# Fitting an antibody Fv to the mannitol-specific enzyme IIA

A binder at this site has to cover exposed hydrophobic side chains that lie among many carboxylates and a few basic residues. Burying nonpolar surface generally pays, but taking water away from the neighboring charges has a cost. The target is the mannitol-specific phosphotransferase enzyme IIA component of Staphylococcus aureus, and the binder is an antibody Fv. The structures and binding effects described here are a prediction model's presumably sensible estimates, and none has been measured.

Target sequence: SELFSNDNIFLNVNVNSQNEAIEKAGKALVDSGAVTDAYIQAMKDREQVVSTFMGNGLAIPHGTDEAKTNVIHSGLTLLQIPEGVDWDGEVVKVVVGIAGKDGEHLDLLSKIAITFSEEENVDRIVQAKSAEEIKQVFEEADA

Starting Fv: VH: QVQLVQSGAEVKKPGASVKVSCKASGYSFTSYAYHWVRQAPGQGLEWMGYIIPLLGTQKYNEKFRGKATMTSDTSASTAYMELSSLRSDDTAVYYCARGEDLIGLLDYWGQGTTVTVSS VL: DIVMTQSPSTLSASVGDRVTITCKASQDIYRRLAWYQQKPGKAPKLLISDANKLQSGVPSRFSGSGSGTEFTLTISSLQPDDFATYFCQQEDLLTNTFGQGTKLEIK

Predicted structure:
């Protein structure tokens, strides 16, 4: 199936903290079989080294290099957080949790970066009512 | 261990094209992005773009769009950069580099390929 | 497009000196900045990522600091091997602009 499937896109997520957001993204990766439970802590550890906030409301939490042994297969998950969550003084409205193996996630990540470089696309994703709408925004950016 | 080996120096006339290769060894080729960086004589480093080999996704510095074409051959563990319509101010050393930390951190570099464009 | 401006363009110093090189980004790049060292005729070498994360095998006399738009590279006690040109670079998923470089010369 698709790397970015409906099962990995979560709409209208509410979280009270950065850690809660990272935990939800990591749990989704665990539930999909992409990573072991230990990867969740690795994602939190990586965030403490330097923030994964990319601007325009996007954060891309991922594990440390040492955590690559906890990746079973590549996976991405998207949390749509319309109310936002504090991220070291910035507001994040989309969290993309990443587990990468053998570079399988890089092309999609490049598409995500292109998409989030345009404020109009960010607004569309934050306001989307379905996973299909979110995927459409990414597909249109690739074109 | 990790190594990027580029093709040898090239001397070209204006209007010609050149294709520089960058062969990776010691790791899985498709696990990284490959960047190209230009350095004109006595000048600084100028980022040209990258390619992600698995599906061929490219990102160019707009200055080089239409001038540079980045491709890869996964079976040969090799990235390529072709320059078209060469001019004398394309004379430079061209480096390939591997992108770490998802894409943008250039942790290993090739030795560089000197391209000289003269009449 | 983000512009990375380094200062000074050239720095003369003696072995044992403490030197500081500055990099300024035209926009907030948070901590997404790398430092590279380049010796004549050689490819650049990655020294520091994420503004202050020292790469494996790089001597501890090198350090980085900063966030947002202003960043520094510091060499605490200059050694003969440190005379080189230093570049900062934005670490980004789309655009990886370099600063123009700072040449560190022996006084």
């Amino acid at each position: 199936s698709e790397l970015f499937s409906n099962d990995n896109i979560f709409l209208n997520v509410n979280v009270n903290s950065q850690n809660e957001a990272i935990e939800k993204a990591g749990k989704a990766l665990v539930d999909s079989g992409a990573v072991t439970d230990a990867y969740i802590q690795a994602m939190k550890d990586r965030e403490q080294v330097v923030s994964t906030f990319m601007g325009n409301g996007l954060a891309i939490p991922h594990g440390t290099d040492e955590a690559k042994t906890n990746v079973i297969h590549s996976g991405l998950t998207l949390l749509q957080i319309p109310e936002g969550v504090d991220w070291d003084g910035e507001v994040v409205k989309v969290v993309v949790g990443i587990a990468g193996k053998d570079g399988e996630h890089l092309d999609l990540l490049s598409k995500i970066a292109i998409t989030f470089s345009e404020e109009e696309n960010v607004d569309r994703i934050v306001q989307a009512k379905s996973a299909e709408e979110i995927k459409q925004v990414f597909e249109e950016a690739d074109a | 261990q990790v190594q990027l080996v580029q093709s040898g120096a090239e001397v070209k006339k204006p209007g010609a094209s050149v294709k520089v290769s960058c062969k990776a060894s010691g790791y899985s080729f498709t696990s990284y992005a490959y960047h190209w960086v230009r350095q004109a004589p006595g000048q600084g480093l100028e980022w040209m773009g990258y390619i992600i080999p698995l599906l061929g996704t490219q990102k160019y510095n707009e200055k080089f769009r239409g001038k540079a074409t980045m491709t890869s051959d996964t079976s040969a563990s090799t990235a390529y950069m072709e320059l078209s319509s060469l001019r004398s101010d394309d004379t430079a050393v061209y480096y390939c580099a591997r992108g770490e930390d998802l894409i943008g951190l250039l942790d290993y570099w090739g030795q560089g390929t000197t391209v000289t464009v003269s009449s | 497009d983000i512009v990375m401006t380094q200062s000074p363009s050239t720095l003369s110093a003696s072995v044992g000196d403490r030197v500081t090189i500055t990099c300024k980004a035209s926009q907030d790049i948070y901590r997404r900045l790398a430092w590279y060292q380049q010796k004549p005729g050689k490819a650049p070498k990655l020294l520091i990522s994420d503004a202050n994360k020292l790469q494996s095998g790089v001597p501890s006399r090198f350090s980085g600091s900063g966030s947002g738009t202003e960043f520094t590279l510091t060499i605490s006690s200059l050694q003969p091997d440190d005379f080189a040109t230093y570049f900062c670079q934005q670490e980004d998923l789309l655009t990886n602009t370099f600063g123009q470089g700072t040449k560190l010369e022996i006084k």

Binder residues carry HC or LC for the heavy or light chain, and residues without a prefix belong to the target. Numbering runs sequentially along each chain and follows no antibody scheme. Each step is built on, and compared with, the best design so far, called the parent.

## CDR-H3 and the surrounding loops

Step 1 makes the swap HC E100L in CDR-H3, and predicted affinity increases. The glutamate sits close to Asp65, putting two negative charges together. The leucine only grazes Val49 and Val50, and LC Arg32 loses its packing against Met54, so the gain probably owes more to relief of repulsion than to new hydrophobic contact. This variant becomes the parent.

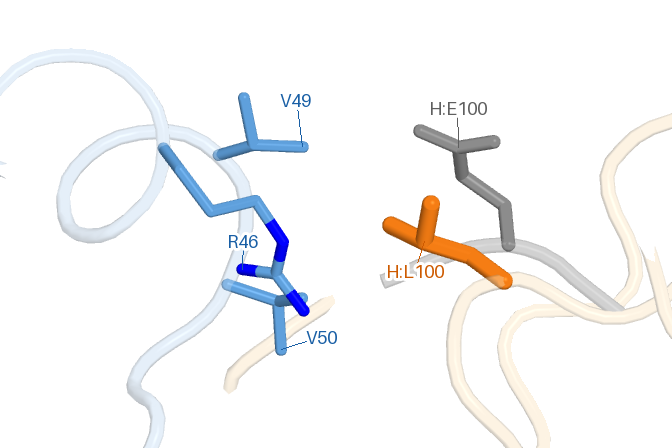
HC E100L near target Arg46, Val49 and Val50, with the old binder laid onto the new pose, the old side chain gray, the new one orange and target residues blue. In every panel, a dashed line is a polar contact in that particular model; only those that persist from model to model count as bonds in the text.

Step 2 combines HC T30K + HC L54N + LC L93F, and the modelled interaction gets weaker. HC Lys30 keeps the threonine's hydrogen bond to the Asp102 backbone. In CDR-H2, HC Asn54 trades packing against Glu104 for a hydrogen bond to Asp107, while HC Thr57 loses its own bond to that aspartate. In CDR-L3, LC Phe93 stays on Ala113 but leaves Met54 for Ser110 and Ile114. These exchanges may return less than they give up, though no single swap can be blamed. The parent stays.

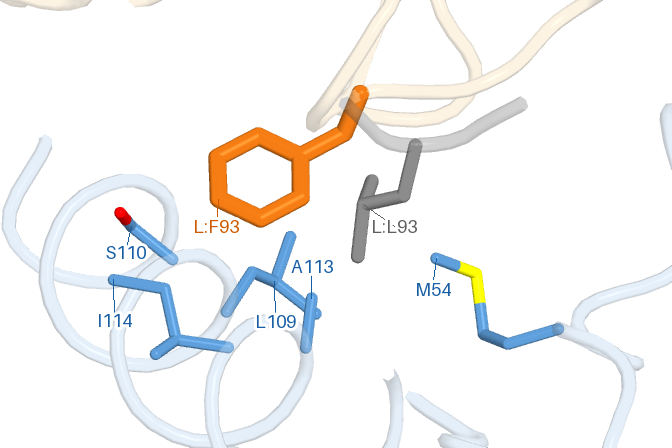
LC L93F with target Met54, Leu109, Ser110, Ala113 and Ile114.

With HC D101Y + LC Y30N + LC L94T in step 3, predicted binding is far weaker. In the parent, HC Asp101 forms a salt bridge with Arg46 and a hydrogen bond to His62, LC Tyr30 lies against Phe53, Gly55 and Glu90, and LC Leu94 rests on Ala113. The variant cannot be placed reliably, so its contacts are unknown. Removing a charge pair and two packing groups at once could plausibly account for that, and the set is dropped.

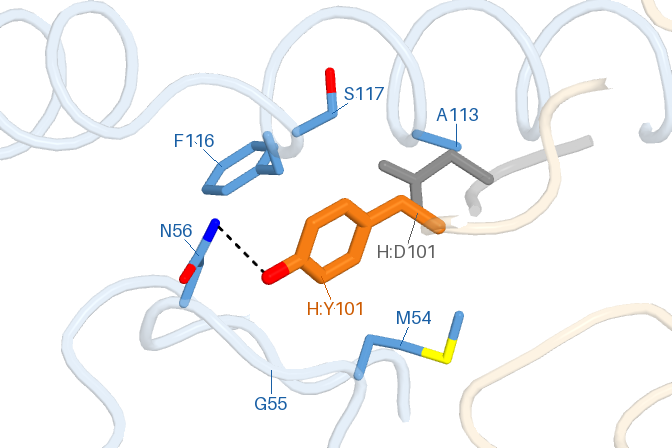
HC D101Y, with the old binder laid onto the new pose, beside target Met54, Gly55, Asn56, Ala113, Phe116 and Ser117.

## CDR-H1, CDR-L1 and the Met54 patch

Step 4, HC S31D + HC I103L, is predicted to be neutral. In CDR-H1, a serine that hardly reaches the target becomes an aspartate that pairs with Lys68 but also approaches Asp65, so attraction and repulsion may cancel. In CDR-H3, HC Leu103 keeps the isoleucine's contact with Val50 and adds Met54. Elsewhere, HC Thr30 and LC Lys53 lose hydrogen bonds to the target backbone. The parent is unchanged.

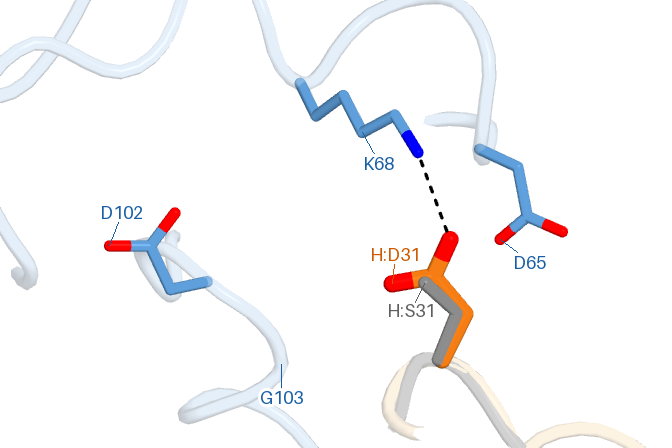
HC S31D with target Asp65, Lys68, Asp102 and Gly103.

LC R31Y, the swap in step 5, is disfavored by the calculation. The CDR-L1 arginine merely brushes Asp88, whereas the tyrosine lies against Ser51, Phe53, Asp88 and Glu90 and hydrogen bonds to Ser51 and the Trp87 backbone. Those local contacts do not explain the result. Across the interface, however, HC Thr30, HC Ile52 and HC Leu54 lose contacts with Asp102, Leu106 and Glu104, respectively. Seating the ring may shift the whole Fv, and losing a positive charge beside acidic residues may also matter. The arginine stays.

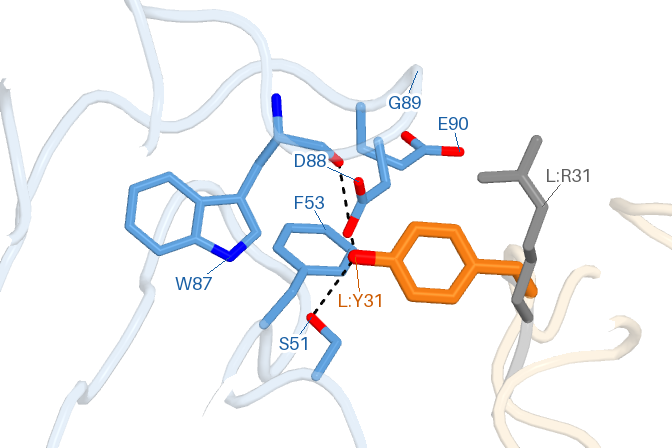
LC R31Y among target Ser51, Phe53, Trp87, Asp88 and Glu90.

Step 6 changes the neighboring residue with LC Y30T, and predicted affinity holds about level. Threonine still meets Phe53 and Glu90 but no longer reaches Gly55. Meanwhile LC Arg31 settles against Asp88 and bonds to the Trp87 backbone, which may compensate. The ring appears dispensable here, but the parent keeps it.

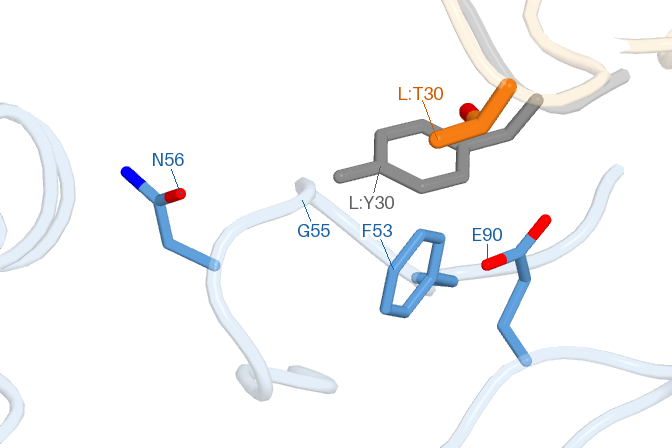
LC Y30T with target Phe53, Gly55, Asn56 and Glu90.

In step 7, HC S31D + HC I103L + LC R32K makes the modelled interaction slightly stronger. HC Asp31 again pairs with Lys68, now without the close approach to Asp65, and HC Leu103 again spans Val50 and Met54. Where LC Arg32 only skims Phe53 and Met54, the lysine donates a hydrogen bond to the Ser51 backbone. Since the heavy-chain pair alone is neutral in step 4, the lysine seems to tip the balance in this background, perhaps because its compact ammonium group reaches the carbonyl more easily. All three swaps are carried forward.

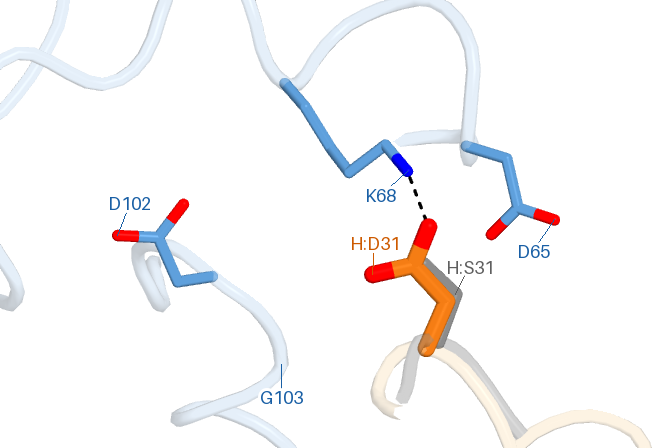
HC S31D beside target Asp65, Lys68, Asp102 and Gly103.

Step 8 introduces HC T30I + HC Q58T, and predicted affinity increases slightly. HC Thr30 has only glancing contacts in this parent, while the larger isoleucine rests against Asp102. Next door, HC Asp31 gains a hydrogen bond to the Gly103 backbone, and LC Arg31 gains one to the Asp88 backbone, although HC Leu103 leaves Val50. HC position 58 makes no lasting contact with either side chain. A better seated CDR-H1 is a reasonable reading, but the swaps are not tested apart. Both enter the parent.

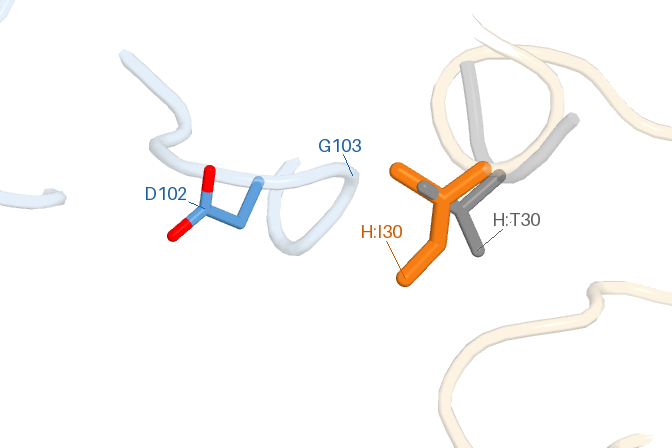
HC T30I with target Asp102 and Gly103.

For HC D31W + HC L103Y in step 9, predicted binding is about the same. The tryptophan gives up the salt bridge and the Gly103 hydrogen bond to spread over Asp65, Lys68, Asp102 and His105. The tyrosine keeps Met54 and adds Thr52 and Ile60. HC Ile30 and HC Leu102 lose some packing, so the new aromatic surface may simply replace what it displaces. Neither swap is kept.

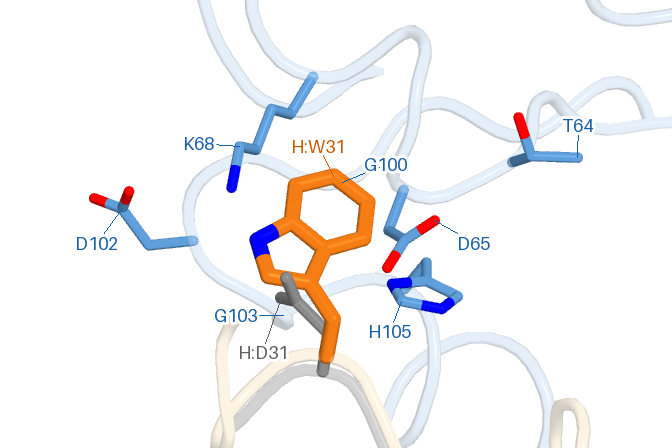
HC D31W with target residues including Asp65, Lys68, Asp102 and His105.

## CDR-H2 and Asp107

Step 10 is HC L55S, and the calculation shows no real preference. The leucine lies against Asp107, and the serine hydrogen bonds to it instead. A hydroxyl is a natural partner for a carboxylate, but that bond competes with water and may be worth little more than the packing it replaces. The parent retains leucine.

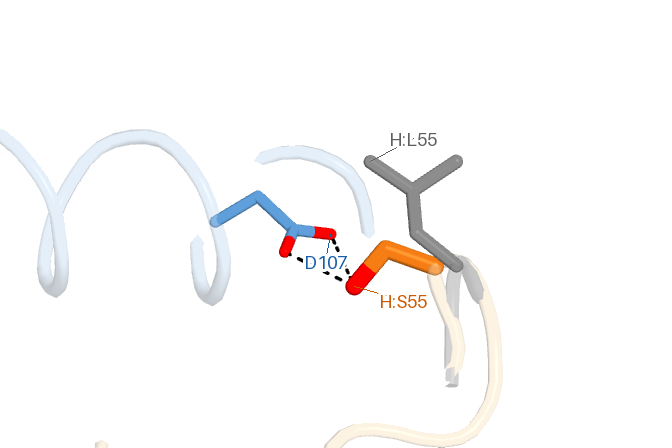
HC L55S beside target Asp107.

Step 11 tries HC S28T + HC L55S, which leaves predicted affinity essentially unchanged. HC Ser55 bonds to Asp107 as before, and HC Thr28 bonds to Lys68 from a position that had no stable contact. Against that, HC Tyr32 and HC Thr57 lose their hydrogen bonds to Asp65 and Asp107, and HC Asp31 moves near Asp65. The polar network seems to rearrange without net gain, and the parent stands.

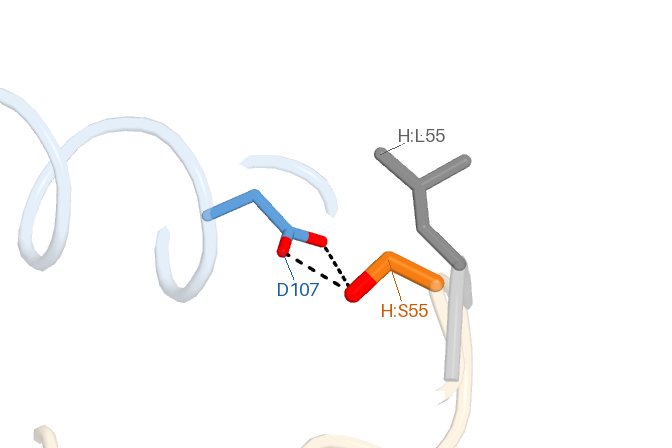
HC L55S with target Asp107.

## The central loops and the acidic rim

In step 12, HC D101W + LC D50T + LC K53E is predicted to be strongly deleterious. The tryptophan removes the carboxylate that engages Arg46 and His62. In CDR-L2, the threonine replaces an aspartate that touches Val50 and bonds to the Ser51 backbone, while the glutamate reverses a charge lying loosely beside Glu47. The model finds no dependable arrangement for this complex. Lost pairing, added bulk and new repulsion could each contribute, and the set is discarded.

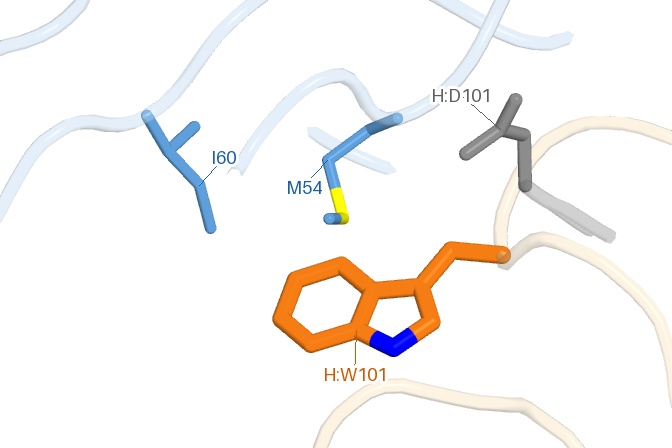
HC D101W, with the old binder laid onto the new pose, near target Met54 and Ile60.

LC R31K in step 13 is predicted to be neutral. The arginine's hydrogen bond to the Asp88 backbone goes, and the lysine only just reaches that residue. Elsewhere, some hydrogen bonds are lost and others form, including one from HC Asp101 to His105. Taken with step 5, this suggests that a flexible, positive side chain matters more here than that particular backbone bond. Arginine remains in the parent.

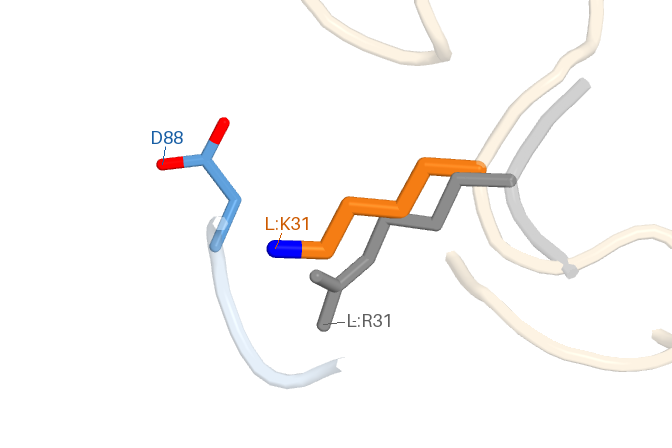
LC R31K beside target Asp88.

Step 14 makes HC L100Q + HC D101T + LC D50M, and the modelled interaction gets much weaker. The swaps replace the leucine on Val50, the aspartate paired with Arg46 and His62, and the aspartate bonded to the Ser51 backbone. The resulting pose is too uncertain to read new contacts from. Threonine is small, so bulk at HC position 101 cannot be the thread linking this to steps 3 and 12. Loss of the carboxylate fits all three, although it always comes with other swaps. The parent is retained.

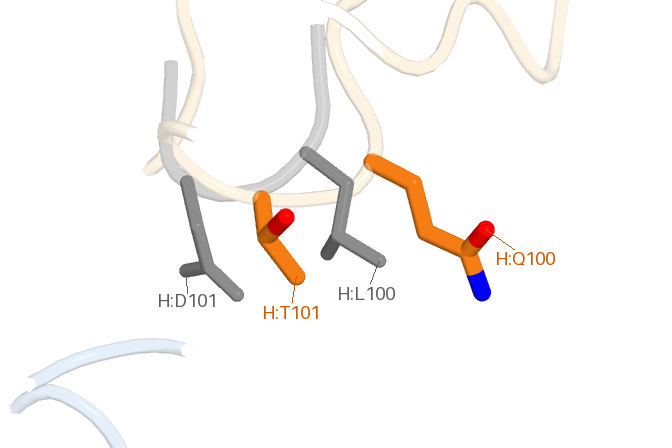
HC D101T + HC L100Q, with the old binder laid onto the new pose.

With HC D31S + HC L54T + LC N52T in step 15, predicted binding hardly moves. HC Ser31 exchanges the Lys68 salt bridge and the Gly103 bond for a hydrogen bond to Asp65. HC Thr54 leaves Glu104 to touch Gly103 and bond to Asp107, while HC Tyr32 and HC Thr57 lose their bonds to Asp65 and Asp107. LC position 52 has no lasting contact before or after. The target's carboxylates appear simply to change partners, and the swaps are not adopted.

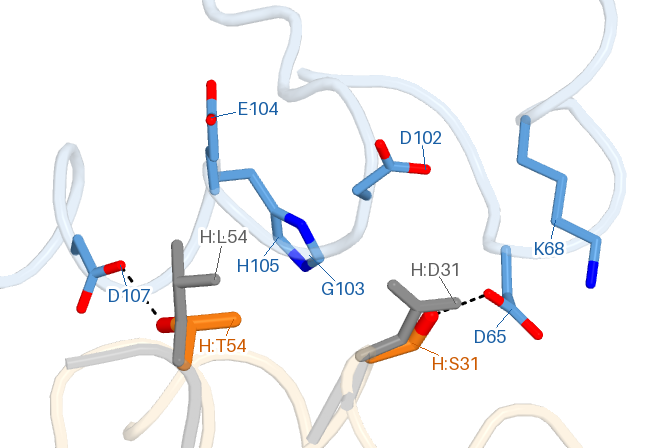
HC D31S + HC L54T with target residues including Asp65, Lys68, Gly103, Glu104 and Asp107.

## The whole interface

The best design is the parent formed in step 8. It carries HC T30I + HC S31D + HC Q58T + HC E100L + HC I103L + LC R32K. Its predicted binding is far stronger than that of the starting Fv, and its interface is modelled with confidence.

Final Fv: VH: QVQLVQSGAEVKKPGASVKVSCKASGYSFIDYAYHWVRQAPGQGLEWMGYIIPLLGTTKYNEKFRGKATMTSDTSASTAYMELSSLRSDDTAVYYCARGLDLLGLLDYWGQGTTVTVSS VL: DIVMTQSPSTLSASVGDRVTITCKASQDIYRKLAWYQQKPGKAPKLLISDANKLQSGVPSRFSGSGSGTEFTLTISSLQPDDFATYFCQQEDLLTNTFGQGTKLEIK

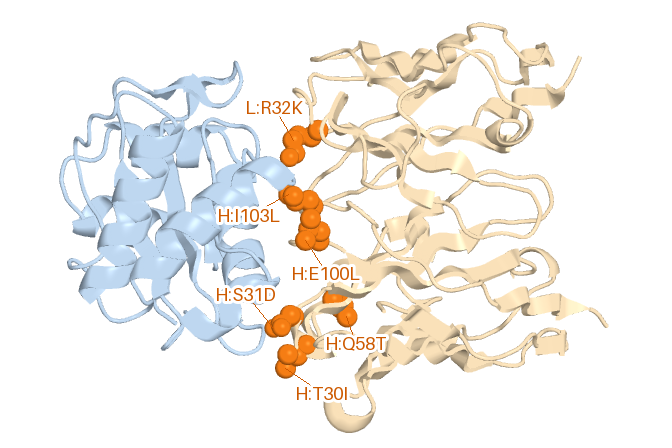
The final complex, with the target pale blue, the binder pale orange and the side chains that differ from the start as orange spheres.

The predictions favor a CDR-H3 that offers one carboxylate among nonpolar side chains. HC Asp101 meets Arg46 and His62, while HC Leu100 and HC Leu105 cover Val50, HC Leu103 covers Met54, and HC Leu102 lies on Leu106 and Ser110. LC Leu93 and LC Leu94 extend that surface over Met54, Ala113 and Ile114. Beside it, LC Asp50 and LC Lys32 bond to the backbone around Ser51, with lysine slightly preferred to arginine at the latter position. LC position 31 does better with arginine or lysine than with tyrosine.

The rim is more permissive in the calculation. HC Ile30 and HC Asp31 belong to modestly favored combinations, but HC positions 31 and 55 and LC position 30 accept quite different side chains, and extra hydrogen bonds to Asp65 or Asp107 bring no evident gain. The predictions argue against an acid at HC position 100 next to Asp65, against adding local contacts at the expense of the opposite side of the interface, and most strongly against combinations that remove HC Asp101.